The binder, a nanobody, covered a mixed surface on PhnH, a phosphonate C-P lyase system protein from Hyphomicrobiales. Helices bearing leucines and a phenylalanine formed one part of the site, and proline-rich loops with aromatic and charged side chains formed the other. All structures and binding effects described here were predicted, and none were measured.

Target sequence: MTADLVPPAFRDPVHDSQSAFRRLLRALSRPGTPVSLPGPAQPPAPMGGPLAAIALTLADTDCPIWLDGALSTEPVRRYLHFHTNAPQVADTKAAAIALIGDAGRLAPIGGFHPGEAAYPDRSTTLVLQVPALTGGPTVRLCGPGIETTASFAPRGLPDWFWAAWRENAARYPLGVDIFLTDDRDVVGLPRSTKVEAP

Starting nanobody: QVQLQESGGGLVQPGGSLRLSCAASGDTLLIFAMGWYRQSPGKQRELVATIPNDGNTKHVYSVKGRFTISRENAKNAWYLQMNSLKPEDTGVYYCHAPLFLFRSSWGQGTQVTVSS

Predicted structure:
């Protein structure tokens, strides 16, 4: 057993979690705009720093985590268990947070929990790790926190992603919220953000 | 942390009107919608009206068309205008803010009594 070989979490958990939480709020308040999100020094591969930072900041014993195939490895499961004590669930509908290491193989957004009419906050927050937050096909975003429109061009999303996002946004105030991460930054895509038609 | 405070409840005769207010304080950037709920005696809490927090002053009429929800953006305040009140509208009215990052906040409730 190698439990004593679990990589460390944040260097200063209280301060670093508070800083990460504020950066996540900033990402949601300015959808489509990258925000720097420092993470732990060496999270277990293939977790990037920003994805690990989100998990360490948001997950706890009351926050079930779902892991995609890329992240559902023994080192990652051990890391999250040790540092968050969050339940790890197999059912996407049971997840409060879904961590996706391979956004190209993202499970359908509709398979996660969109919240309930009485409790729209009981929805899944998705964290999609992508190869880059720039340099892909461009979409235009609008909605709260965006003055007119914002351009956003992430790489590595499946072809169906933006169509499914339009369906998600049409369910407002129900729906899922998404954070997209690369190796440095995070972009927020709250359920209130609309993607303009081509 | 988000705190919500309702006001404007009271005793009113059938056919009358009340305007409920909900003021939000704290981390109000987390609020993405607001809902008014009521709990009638002996019944479960039910959704009355909801409005998205998209920066516009919008109205979502309740199913029965007598209640109108609205928002005053500058004050982080929400309102429920209740017209043509009936005895069956009696109950405790709550505002509820679903929050980003899978949290929520409820107000303490304000009593509305519609009686002769």
């Amino acid at each position: 057993m190698t439990a004593d070989l679990v990589p460390p979490a944040f260097r200063d958990p209280v301060h670093d979690s508070q800083s990460a939480f504020r950066r996540l709020l900033r990402a949601l308040s300015r959808p489509g705009t990258p925000v720097s999100l420092p993470g732990p020094a060496q999270p277990p591969a293939p977790m990037g720093g920003p994805l690990a930072a989100i998990a360490l900041t948001l997950a706890d014993t009351d926050c079930p985590i779902w892991l995609d195939g890329a992240l559902s490895t023994e080192p990652v499961r051990r890391y999250l268990h040790f540092h968050t004590n969050a339940p790890q669930v197999a059912d996407t509908k049971a997840a409060a947070i879904a961590l996706i290491g391979d956004a190209g193989r993202l499970a359908p957004i509709g398979g996660f929990h969109p919240g309930e009419a009485a409790y729209p906050d009981r929805s899944t927050t998705l964290v999609l790790q992508v190869p880059a937050l720039t340099g892909g096909p461009t979409v235009r975003l609008c909605g709260p926190g965006i003055e007119t429109t914002a351009s956003f061009a992430p790489r590595g999303l499946p072809d169906w992603f933006w169509a499914a996002w339009r369906e998600n946004a049409a369910r407002y105030p129900l729906g899922v919220d998404i954070f997209l991460t690369d190796d440095r930054d995070v972009v927020g895509l709250p359920r209130s953000t609309k993607v303009e038609a081509p | 942390q988000v705190q919500l405070q309702e006001s404007g409840g009271g005793l009113v005769q059938p056919g009358g009107s009340l305007r409920l207010s909900c003021a939000a304080s704290g981390d109000t950037l987390l609020i993405f919608a607001m809902g008014w709920y009521r709990q009638s005696p002996g019944k479960q809490r039910e959704l009355v009206a909801t409005i998205p927090n998209d920066g516009n002053t919008k109205h979502v009429y309740s199913v029965k068309g007598r209640f109108t929800i609205s928002r005053e953006n500058a004050k982080n305040a929400w309102y429920l205008q209740m017209n043509s009140l009936k005895p069956e509208d009696t109950g405790v009215y709550y505002c509820h803010a679903p929050l980003f990052l899978f949290r929520s906040s409820w107000g303490q409730g304000t009593q509305v009594t519609v009686s002769s």

Residues are numbered sequentially along each chain, without an antibody numbering scheme. The parent is the best design at each step, initially the starting nanobody.

## P52L and N53R

The predicted verdict on P52L with N53R was reduced binding. In the parent's CDR2, P52 rested against target Y172 and N53 hydrogen-bonded to it through the backbone. Both replacements were bulkier, but the variant could not be placed reliably on the target, and neither could be blamed alone.

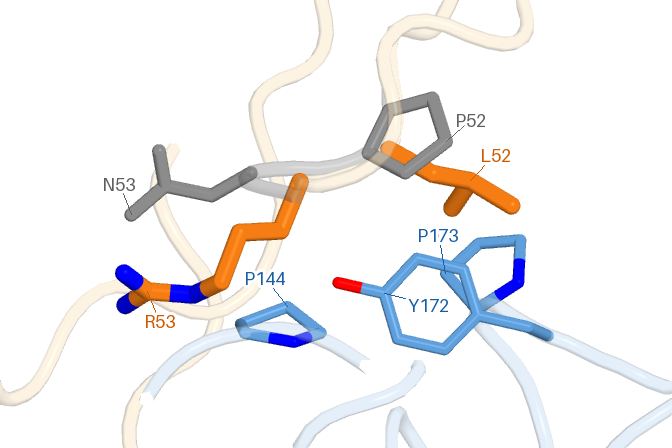
N53R and P52L laid onto the parent's pose near target P144, Y172 and P173, with old side chains gray, new ones orange and target residues blue. The close-ups each come from a single predicted structure, whose polar contacts are dashed; the description keeps to bonds found in a majority of the models.

## F32D and N53L

The F32D/N53L variant was predicted to bind less avidly than the parent. F32 in CDR1 had lain against target P120, Y172 and R191 and, like N53, made a backbone hydrogen bond to Y172. A small, charged aspartate may have been a poor substitute for the ring, though the pose was uncertain and N53L could have contributed.

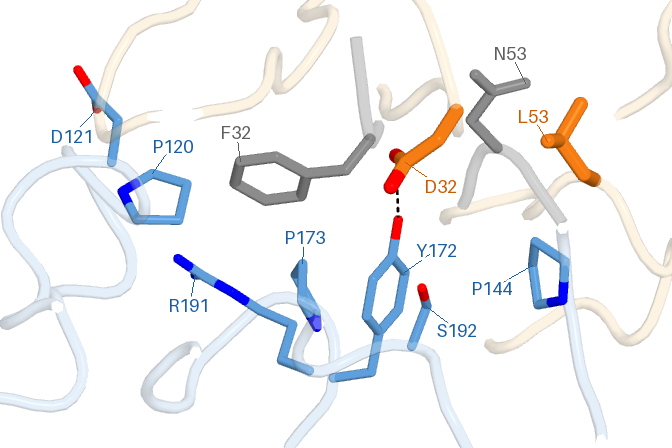
F32D and N53L near target P120, Y172 and R191.

## F100M

Introduced into CDR3, F100M compromised the predicted affinity. The phenylalanine had contacted target L28, D177 and P190, whereas the methionine variant had no dependable pose. Methionine is also hydrophobic, so the loss suggested that a flat, rigid ring mattered here.

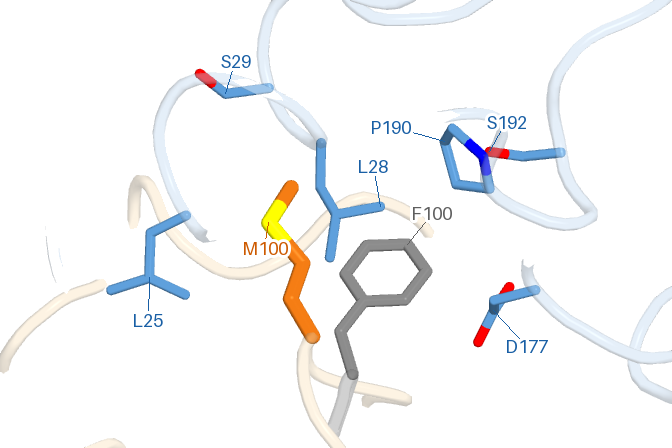
F100M near target L28, D177 and P190.

## P52V and R103K

With P52V and R103K, the binder's modelled hold loosened. Valine replaced the proline beside target Y172, while lysine kept the charge of a CDR3 arginine that only grazed target F21 and D121. The variant's placement was uncertain, and the old contacts did not reveal which mutation was costly.

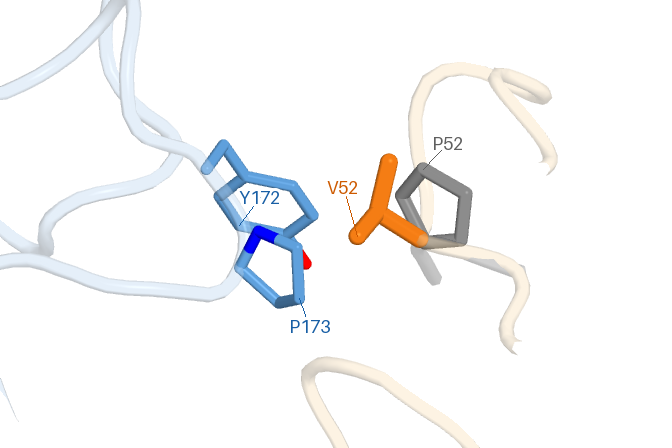
P52V laid onto the parent's pose beside target Y172 and P173.

## F32E

F32E alone was expected to compromise binding. Despite the nearby positive charge of target R191, glutamate yielded no convincing complex. The ring's packing against target P120, Y172 and R191 was apparently worth more than a possible salt bridge.

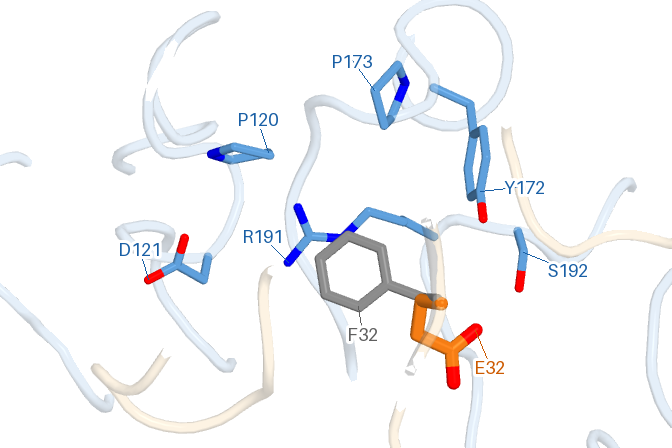
F32E laid onto the parent's pose near target P120, Y172 and R191.

## F32G and F100P

The F32G/F100P variant was predicted to bind worse, and its pose was unresolved. It lacked both the CDR1 ring beside target Y172 and the CDR3 ring beside target L28. Lost packing was a plausible cause, although glycine and proline also alter loop flexibility.

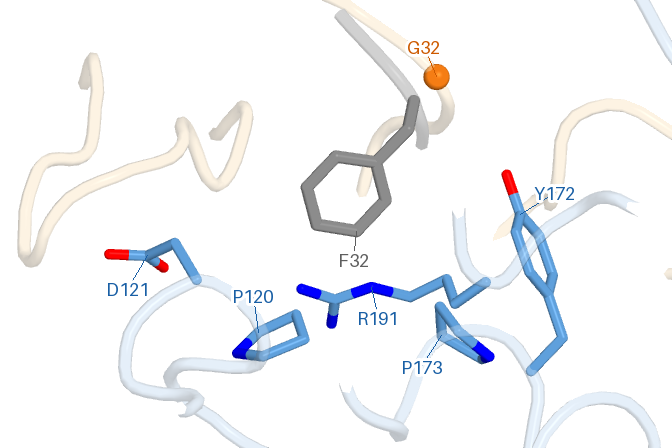
F32G laid onto the parent's pose near target P120, Y172 and R191.

## L99I

For L99I, the computed verdict was essentially unchanged binding. This CDR3 leucine had only brushed target D121, and isoleucine made no lasting contact. The backbone hydrogen bond from binder N53 to target Y172 also disappeared, at little apparent cost. The parent was retained.

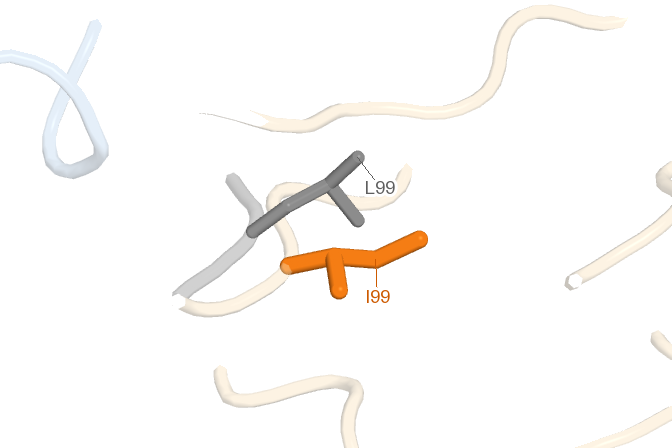
L99I, with no target residue close enough to be drawn.

## F32Q and A33S

The F32Q/A33S variant was expected to bind less avidly than the parent. Glutamine replaced the ring contacting target P120, Y172 and R191, and serine replaced a CDR1 alanine at the edge of target Y172 and P173. No reliable pose emerged. Given F32E, losing the ring was the likelier explanation.

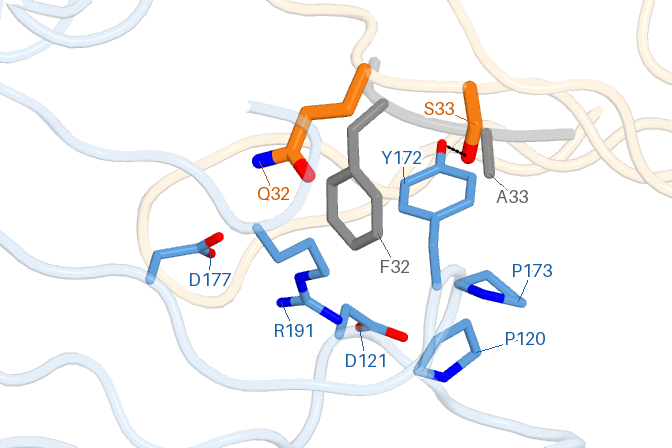
F32Q and A33S near target P120, Y172, P173 and R191.

## P98L and R103P

Together, P98L and R103P improved the predicted affinity, and this variant became the parent. In CDR3, P98 had contacted target P120 and D121, while L98 lay against D121. P103 only skimmed that aspartate.

The pose shifted. Binder L47 gained packing against target P173, binder P52 against target P144, and binder L101 against target L24. Hydrogen bonds from binder F32 and N53 to target Y172 were lost, as was one from binder Y37 to the backbone of target A118. Moving a proline may have reshaped CDR3 to allow broader nonpolar contact, but neither mutation was tested alone.

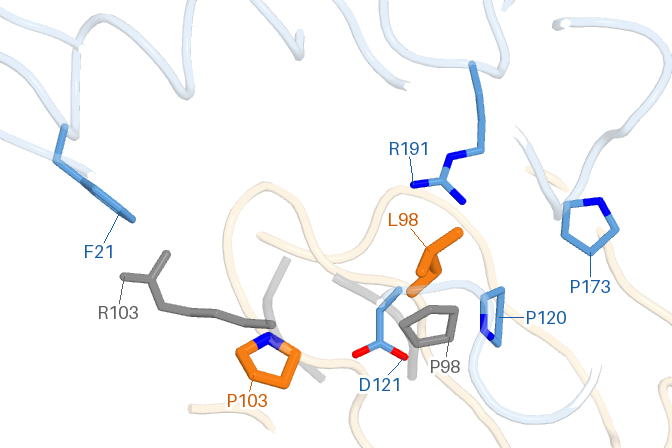
P98L and R103P near target F21, P120 and D121.

## A33S and F100Y

With A33S and F100Y, the predicted hold tightened, and both were carried forward. A33 had hardly reached target Y172, whereas S33 packed against it and formed a hydrogen bond. Y100 kept an aromatic ring against target L28 and S29, though it lost the phenylalanine's contact with L25. The new hydrogen bond was a plausible source of the gain, but the two effects were not separated.

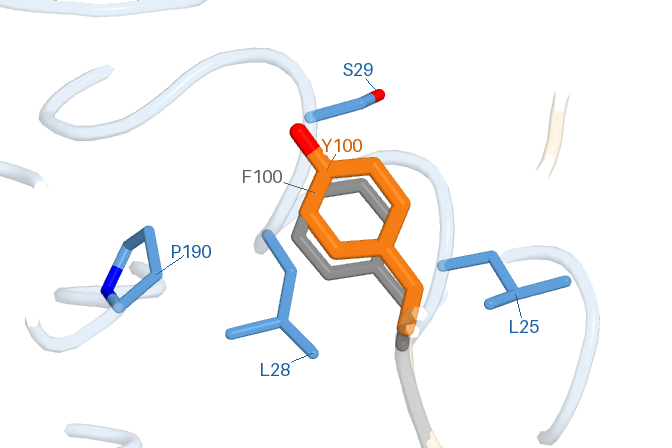
F100Y near target L25, L28, S29 and P190.

## S104K

S104K was predicted to compromise binding severely. The CDR3 serine had fitted against target D121, with both a backbone and a side-chain hydrogen bond. Lysine offered a complementary charge, yet the variant had no credible pose, suggesting that a long side chain did not fit this close contact.

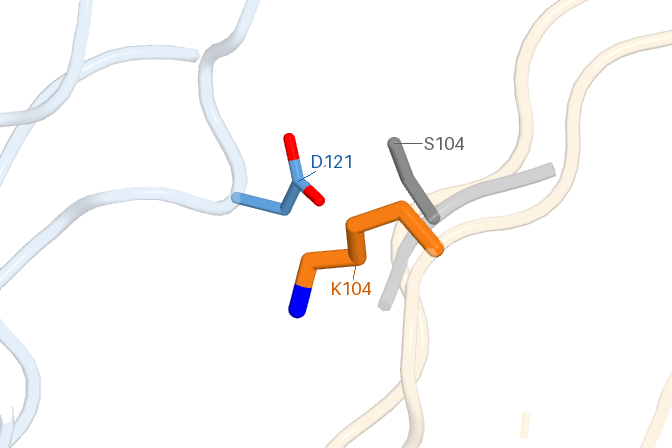
S104K beside target D121.

## L98D

The L98D variant was computed to bind far worse and could not be positioned with confidence. In this parent, L98 lay against target P120 and D121. Aspartate removed nonpolar surface and presumably brought a second negative charge close to D121.

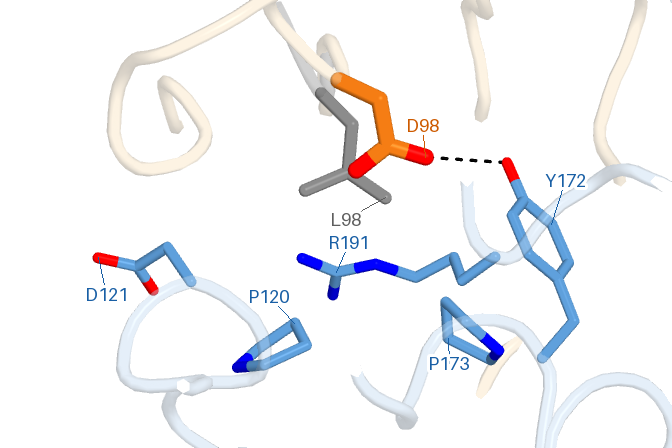
L98D near target P120, D121 and R191.

## P52L and F102R

The modelled verdict on P52L with F102R was improved binding, and the variant became the parent. P52 had contacted target Y172, while L52 also reached P144 and S192. In CDR3, R102 lay against target F21, as the phenylalanine had. Binder K58 gained a hydrogen bond to the backbone of target Y172, and binder Y100 picked up target L25.

Leucine's longer reach may have helped, although F102R shared the result. The earlier loss with P52L could therefore have reflected N53R or the older pose.

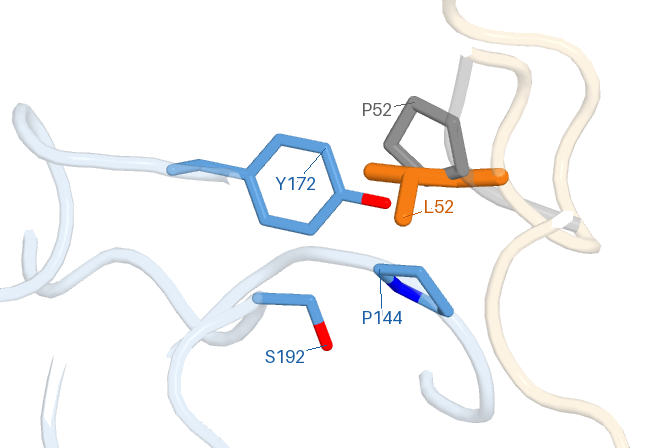
P52L near target P144, Y172 and S192.

## T50L and P103H

The T50L/P103H variant was expected to bind far less avidly than the parent. T50 in CDR2 had only lightly touched target Y172 and P173, and P103 had grazed target D121. Such slight contacts did not explain the loss, and the new pose was uncertain. Crowding by leucine or a change in CDR3 shape were both possible.

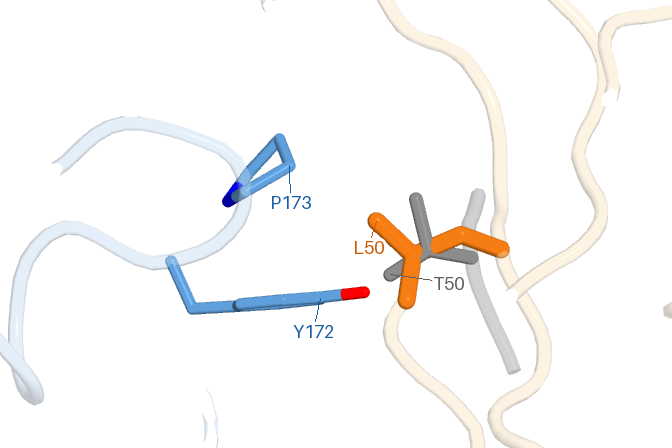
T50L beside target Y172 and P173.

## F32K and S104Y

Introducing F32K and S104Y sharply lowered the predicted affinity and left no trustworthy pose. F32 was only marginally touching target R191 and S192 in this parent, and lysine would have placed a positive charge near that arginine. Tyrosine put a bulky ring where S104 had hydrogen-bonded to target D121. Either mutation could have been responsible.

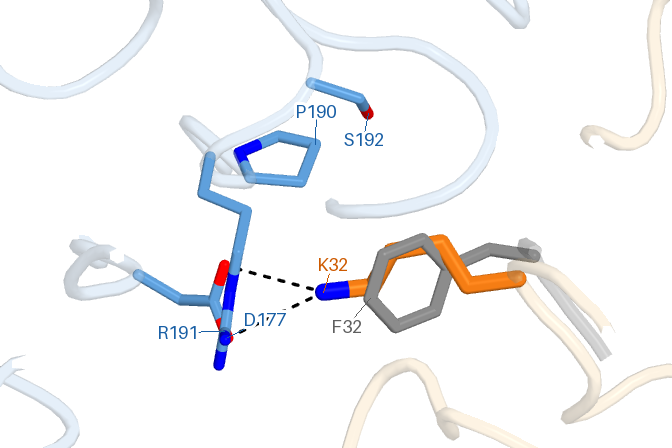
F32K near target D177, P190, R191 and S192.

## T28L

With T28L, the computed hold tightened, and the mutation was kept. Neither threonine nor leucine at this CDR1 position made a steady target contact. However, binder F32 gained packing against target Y172, P190 and S192, while binder S104 lost its side-chain hydrogen bond to target D121. The benefit seemed indirect, perhaps arising from the way CDR1 presented F32.

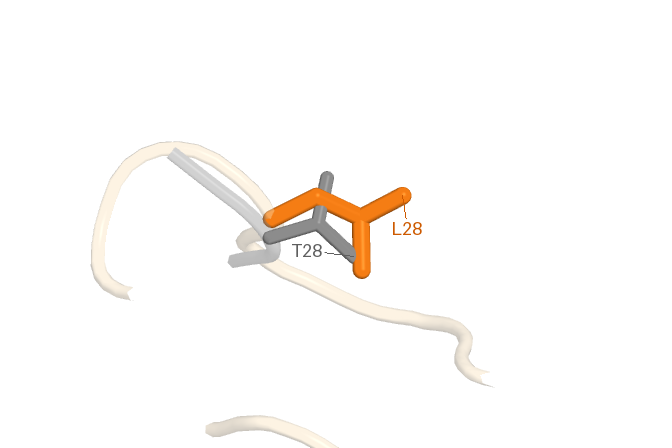
Binder mutation T28L, with no target residue near enough to be drawn.

## L30I and S33T

L30I with S33T was expected to weaken binding. In CDR1, L30 had contacted target F21 and L25, but I30 reached only L25. T33 kept the hydrogen bond to target Y172 and packed against it, while binder F32 lost its contact with that tyrosine. Both new side chains branch close to the backbone, which may have disturbed the loop's fit.

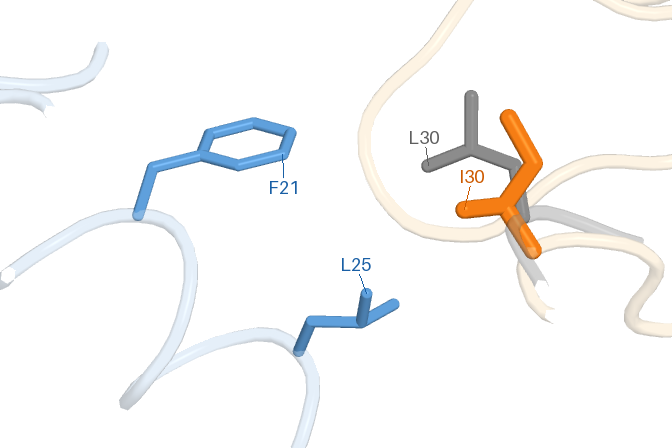
L30I beside target F21 and L25.

## F32S and L52G

The F32S/L52G variant was predicted to bind far worse. F32 had covered target Y172, P190, R191 and S192, and L52 had covered P144, Y172 and S192. Neither small replacement maintained any steady contact. Binder L98 reached target R191 and binder S104 regained its hydrogen bond to target D121, but these apparently could not offset the lost packing.

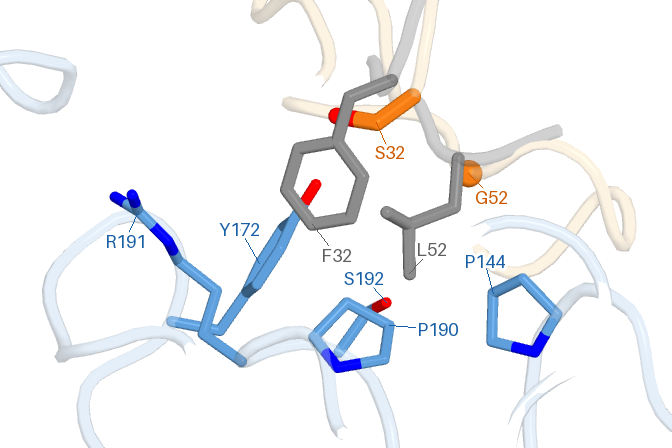
F32S and L52G near target P144, Y172, P190, R191 and S192.

## The resulting design

The best design overall was the T28L variant, which also carried A33S, P52L, P98L, F100Y, F102R and R103P. It was predicted to bind far better than the starting nanobody, with a confidently modelled interface.

Final sequence: QVQLQESGGGLVQPGGSLRLSCAASGDLLLIFSMGWYRQSPGKQRELVATILNDGNTKHVYSVKGRFTISRENAKNAWYLQMNSLKPEDTGVYYCHALLYLRPSSWGQGTQVTVSS

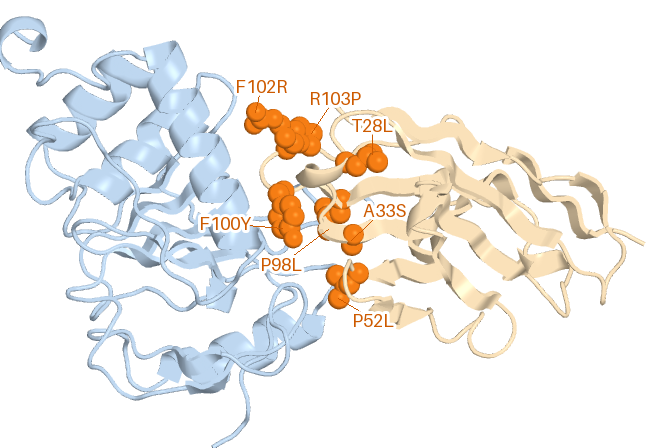
The final complex, with the target pale blue, the binder pale orange and side chains that differ from the start as orange spheres.

## What the target favored

The predictions favored nonpolar cover for the target's helical patch around F21, L24, L25 and L28. The binder supplied this through leucines at 30 and 101 and an aromatic ring at 100, while arginine was accommodated at 102.

Around target Y172, they favored phenylalanine at binder position 32 and, in the later pose, leucine at 52, with hydrogen bonds from binder S33 and K58. Near target P120 and D121, they favored leucine at binder position 98 and a small serine at 104. Leucine at binder position 28 helped without a steady contact of its own, and proline at 103 arrived with the improved pose.

The binder changes to avoid were replacing F32 with small, polar or charged residues, removing the ring at 100, placing an acid at 98 and enlarging 104. Several of these were seen only in paired mutations. Overall, the models tolerated losing individual hydrogen bonds more readily than losing close nonpolar packing.